# A minibinder against an Enterobacter antirestriction protein

A tyrosine projects from a helix at this site on the antirestriction protein of the Enterobacter cloacae complex. The starting design, an 87-residue minibinder, sets its second and third helices around that ring. The structures and binding effects described here are all inferred by computation, and none has been measured.

Target sequence: MENITPGPVTASRVPDELRAGFWSRHIGTAPQWYALEHHIQDTMTRMSPGYRPGHWHYCTLSNGGIFILPDAAEDTLWPMCNTLFGRDACLSTPAAGMTASLMTYALQAYQTESDTLIGHYHRLRAFIVQHPEAQDILSLIDAGQTT

Starting binder sequence: MKTVEEQAEELLEKYPGYVEEEPPNIGIFDMDLEKVSEEEGLRFLASKLAKALRMARRGGSYREVGLAVAAQIIAKFLQFLELIARR

The predicted pose of the binder on its target:
């Protein structure tokens, strides 16, 4: 079986029975892999007023990436702010989860010098750019400037 | 308009004696900048910023990540400068 995916990146929800071992399977070579979910929820706490830590759902991507999202209706709108940039957006539940995940991958890849998390950053970003809310998500991540 | 890379260079040039090659193993959001001395805060922020700029300058898959992190550190750095200016 070839492992090439020429079409769009797709996401799949991880069933509750397979949550155990999710992080070790996907990022177990990264330093502090066991803390990544808590770091993502900390990022969400910093970015979304009124958010409280809770249950999150895990997703895998057809390109080998991952992300997680809050346990809420998909069409719930979350205020998301990057107060350092003075940027905000109202994002759906999946988009808010993608934002918190992507930011955390960047920060932890930087902090721990993890090539694994660099790779996961780019895999998730490839999924995000297909998403209808991509512009709002990325405005919170990269200040809107790359030059 | 200044890019993230240009802003990082300017801050590092303004504080040239503060960069350490191996910055503290503390996350950028974990140090309580209100409770540290001016010198400790500047050393922390300049060292973290220099590391992010080095990551971006590796190019390829590292560039976007390094610049995204540098932007966060620059914003934090500017907040700290405002904080110490009011002391």

The tyrosine is the target's Y110, met by binder residues K48, K51, A52 and M55 from helix 2 and V69 from helix 3. Helix 3 stretches from the target's I118 and R125 to its loop residues L84 and F85. Each round makes one binder mutation in the parent sequence, meaning the best design so far, and is judged against it.

## Helix 3 and the target's L84 loop

Round 1 makes I73->V in helix 3, where the isoleucine only grazes the target's Y110. The mutation is predicted to be tolerated, but a tie leaves the parent sequence in place. Valine has no steady target contact, which suggests the original touch contributes little.

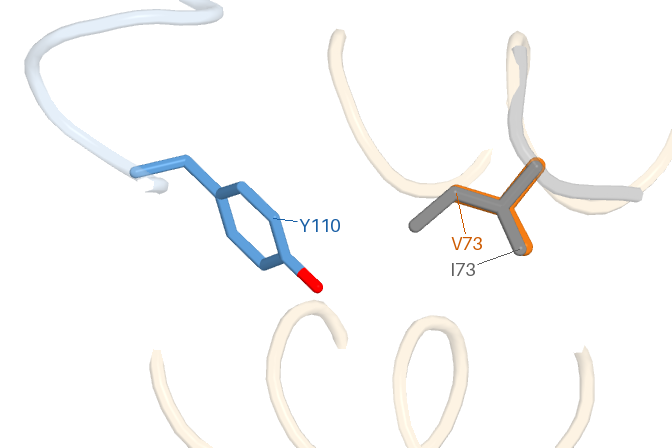
I73->V is shown beside target Y110, with the old side chain gray, the new one orange and the target residue blue. The close-ups each come from a single predicted structure, whose polar contacts are dashed; a bond that most other predictions lack is treated as absent in the text.

Round 2 tries L67->F at a helix 3 leucine that brushes the target's T146. Predicted affinity is about the same. The larger ring merely skims target Q145.

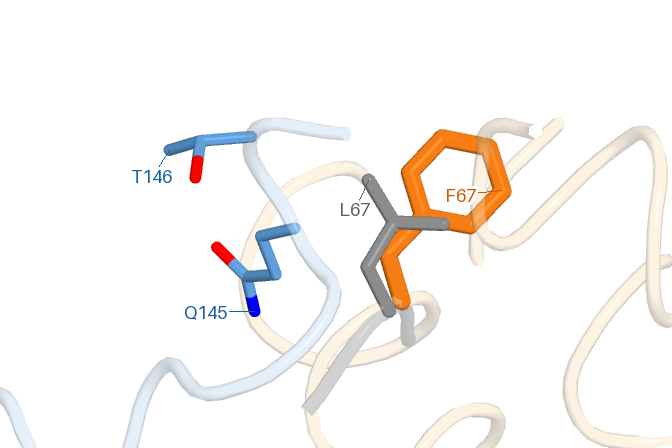
L67->F is shown with target Q145 and T146.

In round 3, F29->L replaces a loop phenylalanine lying against the target's R46, L84 and L107. This is predicted to be tolerated. Leucine keeps only R46, and binder K48 loses its hydrogen bond to target Q111. A new salt bridge from binder D30 to R46 may offset those losses.

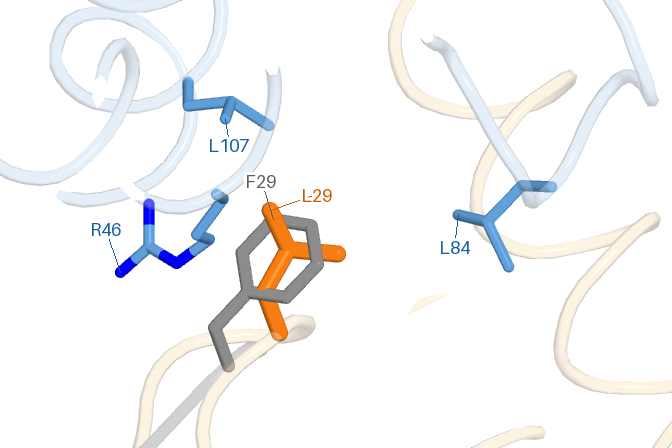
F29->L appears with target R46, L84 and L107.

Round 4 makes L67->M at the leucine beside target T146. Predicted affinity hardly moves. Methionine finds no lasting contact, so this position seems too peripheral to distinguish among the nonpolar residues tried.

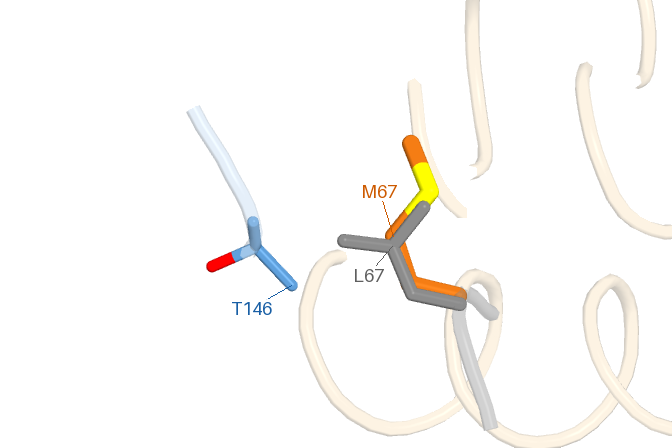
L67->M is shown near target T146.

Round 5 introduces K76->L in helix 3, where lysine only just reaches the target's L84. Predicted affinity is higher, and L76 joins the parent sequence. The new leucine rests against L84, probably burying nonpolar surface that a flexible, charged lysine covers poorly.

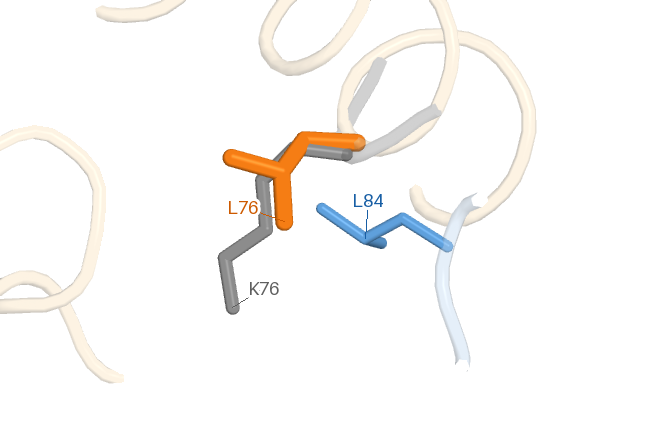
K76->L is shown beside target L84.

## The binder's loops and the edges of the site

Round 6 tests K2->L in the binder's N-terminal loop, which lightly touches target T146 and T147. The mutation is predicted to be tolerated. Leucine holds no steady contact, so its hydrophobic surface apparently goes unused.

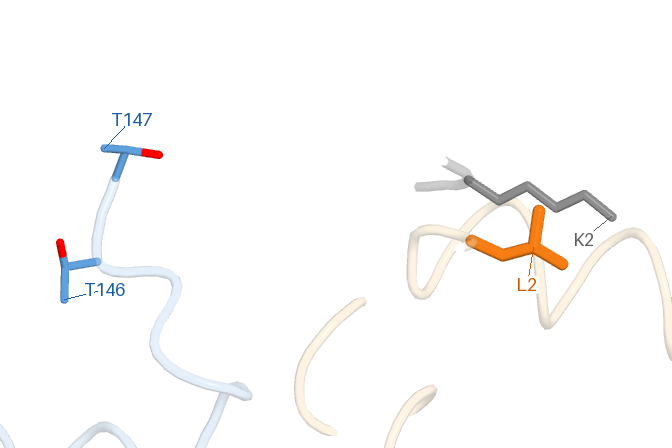
K2->L appears with target T146 and T147.

In round 7, I28->N replaces a loop isoleucine seated against the target's L107. The mutation is predicted to be damaging and is dropped. Asparagine only grazes target R46, binder F29 loses target R46 and L84, and binder K48 loses its hydrogen bond to target Q111. The isoleucine likely anchors the loop through a hydrophobic contact that a polar amide cannot supply.

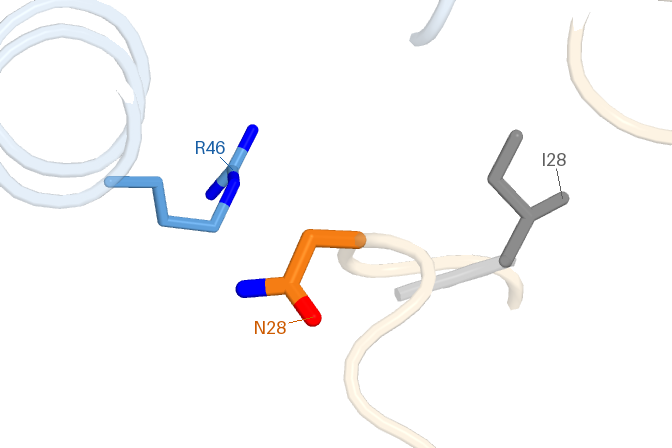
I28->N is shown with target R46, the old binder laid onto the new pose.

Round 8 makes Y62->K at the start of helix 3, where tyrosine hydrogen-bonds to target D115 and leans on target I118. Predicted affinity is essentially unchanged. Lysine forms a salt bridge with D115 and retains I118, which binder M55 now also reaches. Its charged tip and aliphatic stem seem to cover both roles of the tyrosine.

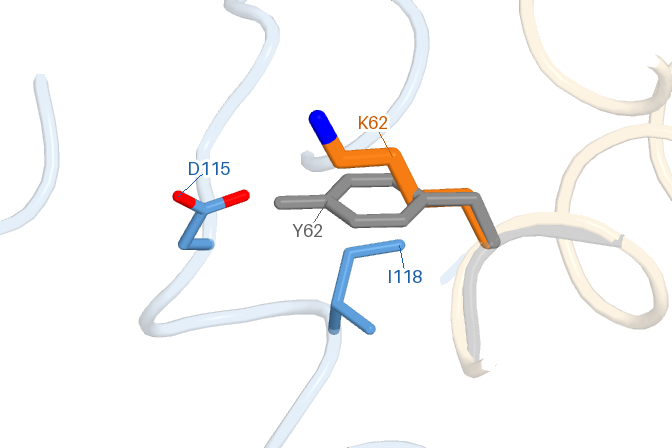
Y62->K is shown with target D115 and I118.

Round 9 tries V4->I in helix 1, at a valine in faint contact with target G144. It is predicted to be tolerated. Isoleucine settles against target Q145, a contact with the C-terminal tail that appears to add little.

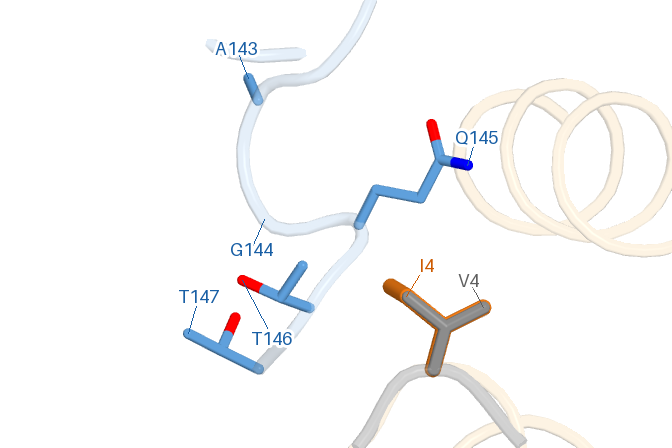
V4->I appears alongside target residues A143 through T147.

In round 10, N25->R changes a loop asparagine that hydrogen-bonds to the target's Q111. Predicted affinity stays level. Arginine bonds to Q111 through its backbone, which may make the side chain unimportant. Elsewhere, binder M55 gains target I118, while binder K51 loses its salt bridge with target E113.

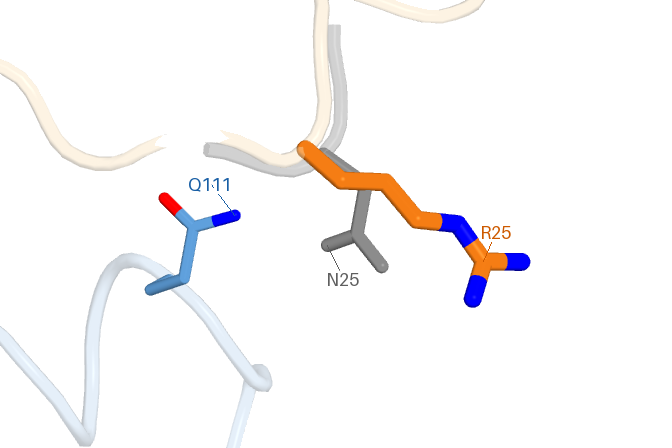
N25->R is shown beside target Q111.

Round 11 makes Q7->L at a helix 1 position with no stable target contact. The mutation is predicted to be tolerated. Leucine does not engage the target either, and binder Q72 parts from target F85 at no evident cost.

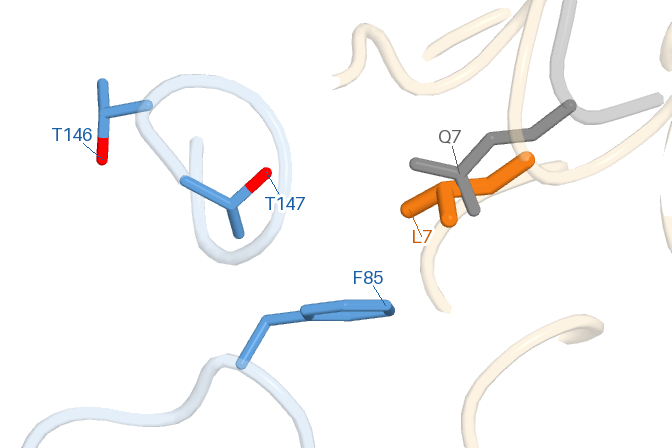
Q7->L is shown with target F85, T146 and T147.

## Helix 3 across the target's helices

Round 12 tests E64->L in helix 3. The glutamate lies against target Y121, H122 and R125 and forms a salt bridge with R125, but it also sits near the target's negatively charged D142. Predicted affinity is about the same. Leucine preserves the packing, and relief from charge repulsion may balance the lost salt bridge.

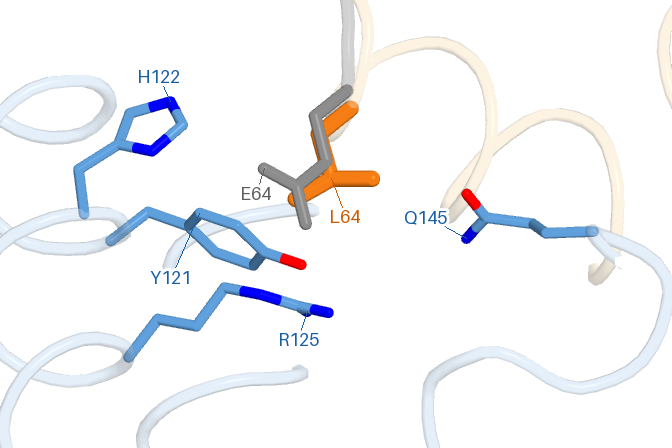
E64->L appears with target Y121, H122, R125 and Q145.

Round 13 makes A68->L one turn along the helix, where alanine has no steady contact with the target. The mutation is predicted to be advantageous, and the parent sequence now carries L68 with L76. Leucine reaches target A106 and Y121, plausibly filling hydrophobic space that a methyl group leaves empty. Its neighbors adjust too: binder E64 gains a hydrogen bond to Y121 and binder A75 meets target F85, while binder A71 and Q72 leave F85 and Q72 also leaves target M103.

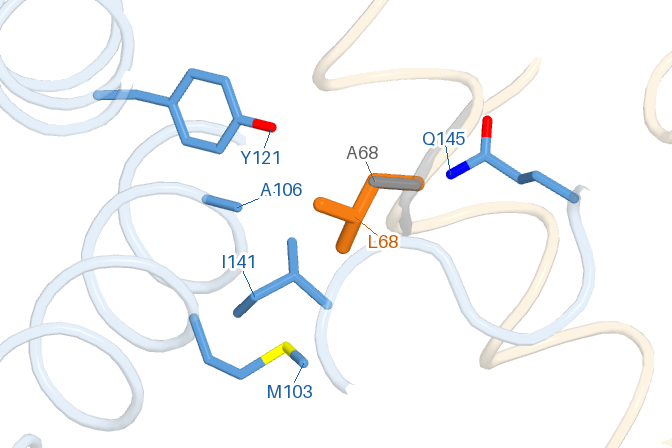
A68->L is shown among target M103, A106, Y121, I141 and Q145.

In round 14, A71->L replaces a helix 3 alanine resting on target G144. Predicted affinity shows no clear change. Leucine meets target F85 and D142, binder L68 gains target I141, binder Q72 trades target L84 for F85 and M103, and binder V4 loses target Q145. The added bulk seems to redistribute packing without improving it.

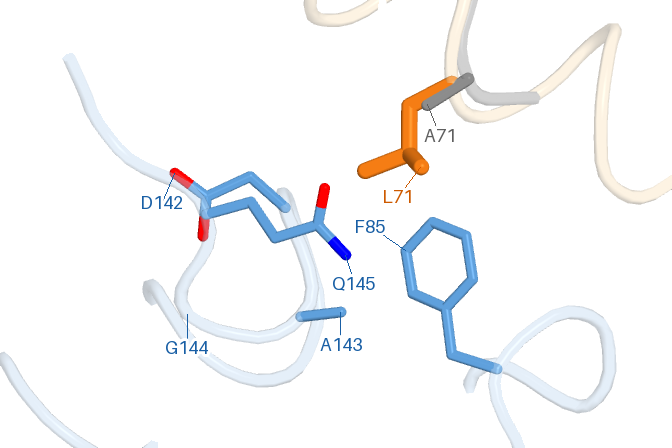
A71->L is shown with target F85 and D142 through Q145.

Round 15 tries V69->D, at a helix 3 valine nestled against the target's L107 and Y110. Predicted affinity is lower, so valine stays. Aspartate keeps Y110 but loses L107. Binder L68 gains target I141, and target F85 shifts from binder A75 to A71 and Q72. These adjustments probably cannot repay the cost of drawing a carboxylate out of water onto a largely nonpolar surface.

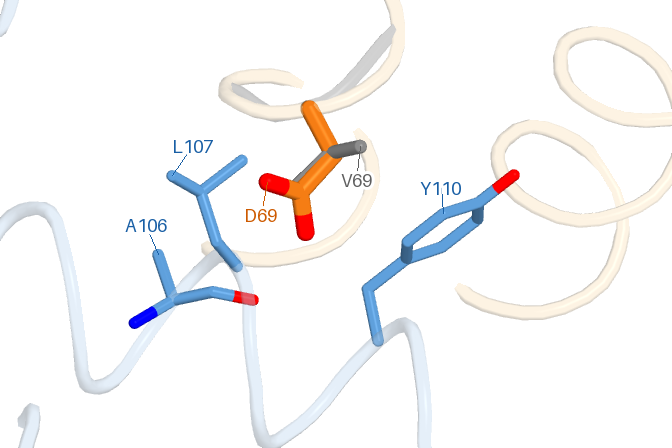
V69->D appears with target A106, L107 and Y110.

## The binder's loops and the target's I118 patch

Round 16 makes N25->W at the loop asparagine bonded to target Q111. It is predicted to be tolerated. Like arginine, tryptophan hydrogen-bonds to Q111 through its backbone, again suggesting that the side chain matters little. Binder I73 also moves against target Y110.

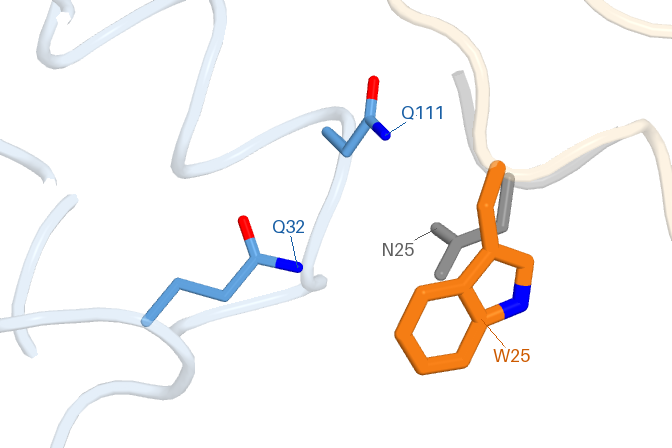
N25->W is shown with target Q32 and Q111.

In round 17, F29->Y adds a hydroxyl to the loop ring that contacts target R46, L84 and L107. Predicted affinity holds steady. Tyrosine keeps the same partners, so the hydroxyl appears neither useful nor obstructive.

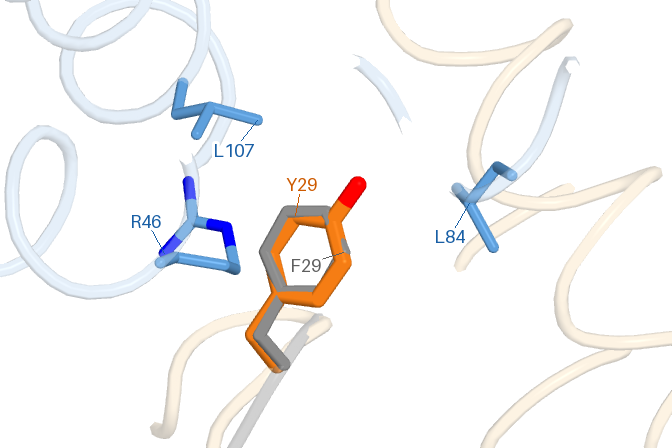
F29->Y is shown among target R46, L84 and L107.

Round 18 tests K2->Y, where the N-terminal loop's lysine brushes target T147. This is predicted to be tolerated. Tyrosine, like leucine before it, makes no persistent contact, consistent with a position outside the working interface.

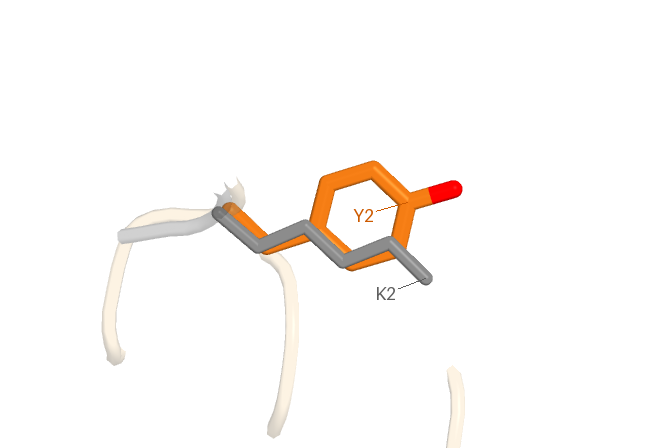
K2->Y is shown with no target residue close enough to draw.

Round 19 makes V65->I at a helix 3 valine set among target A106, I118 and Y121. Predicted affinity is about the same, and the parent sequence stands. Isoleucine keeps those partners, suggesting room for an extra carbon. Binder M55 gains I118 and binder R58 forms a salt bridge with target E113, but the contacts do not explain why these additions bring no benefit.

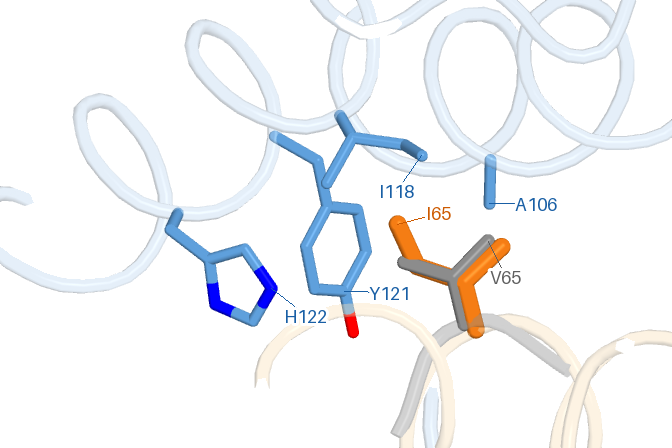
V65->I appears with target A106, I118, Y121 and H122.

## The interface as a whole

The best design carries K76->L and A68->L. Its predicted affinity is higher than that of the starting binder, and its interface is modelled with confidence.

Final binder sequence: MKTVEEQAEELLEKYPGYVEEEPPNIGIFDMDLEKVSEEEGLRFLASKLAKALRMARRGGSYREVGLLVAAQIIALFLQFLELIARR

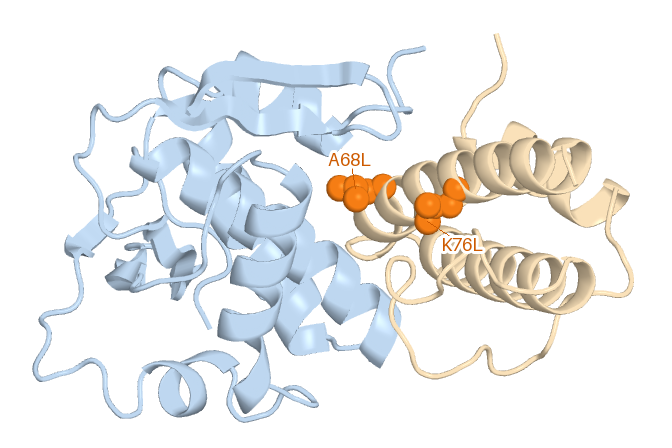
The final complex is shown with the target pale blue, the binder pale orange and the side chains that differ from the start as orange spheres.

The predictions favor a nonpolar face along binder helix 3, with leucine at 68 against target A106 and Y121, and leucine at 76 against target L84. Valine suits binder position 69, beside target L107 and Y110, and either valine or isoleucine suits 65. In the binder's loop, hydrophobic I28 is favored against L107, while 29 accepts phenylalanine, tyrosine or leucine. Binder K48, K51, A52 and M55 still surround Y110, though alternatives there are untested.

The polar margin allows more choice, with binder position 62 taking tyrosine or lysine, 64 glutamate or leucine, and 25 asparagine, arginine or tryptophan. The hydrophobic replacements tried at binder positions 2, 4, 7, 67, 71 and 73 bring no predicted gain. What the predictions argue against is polarity facing the target's L107, as with a binder asparagine at 28 or aspartate at 69.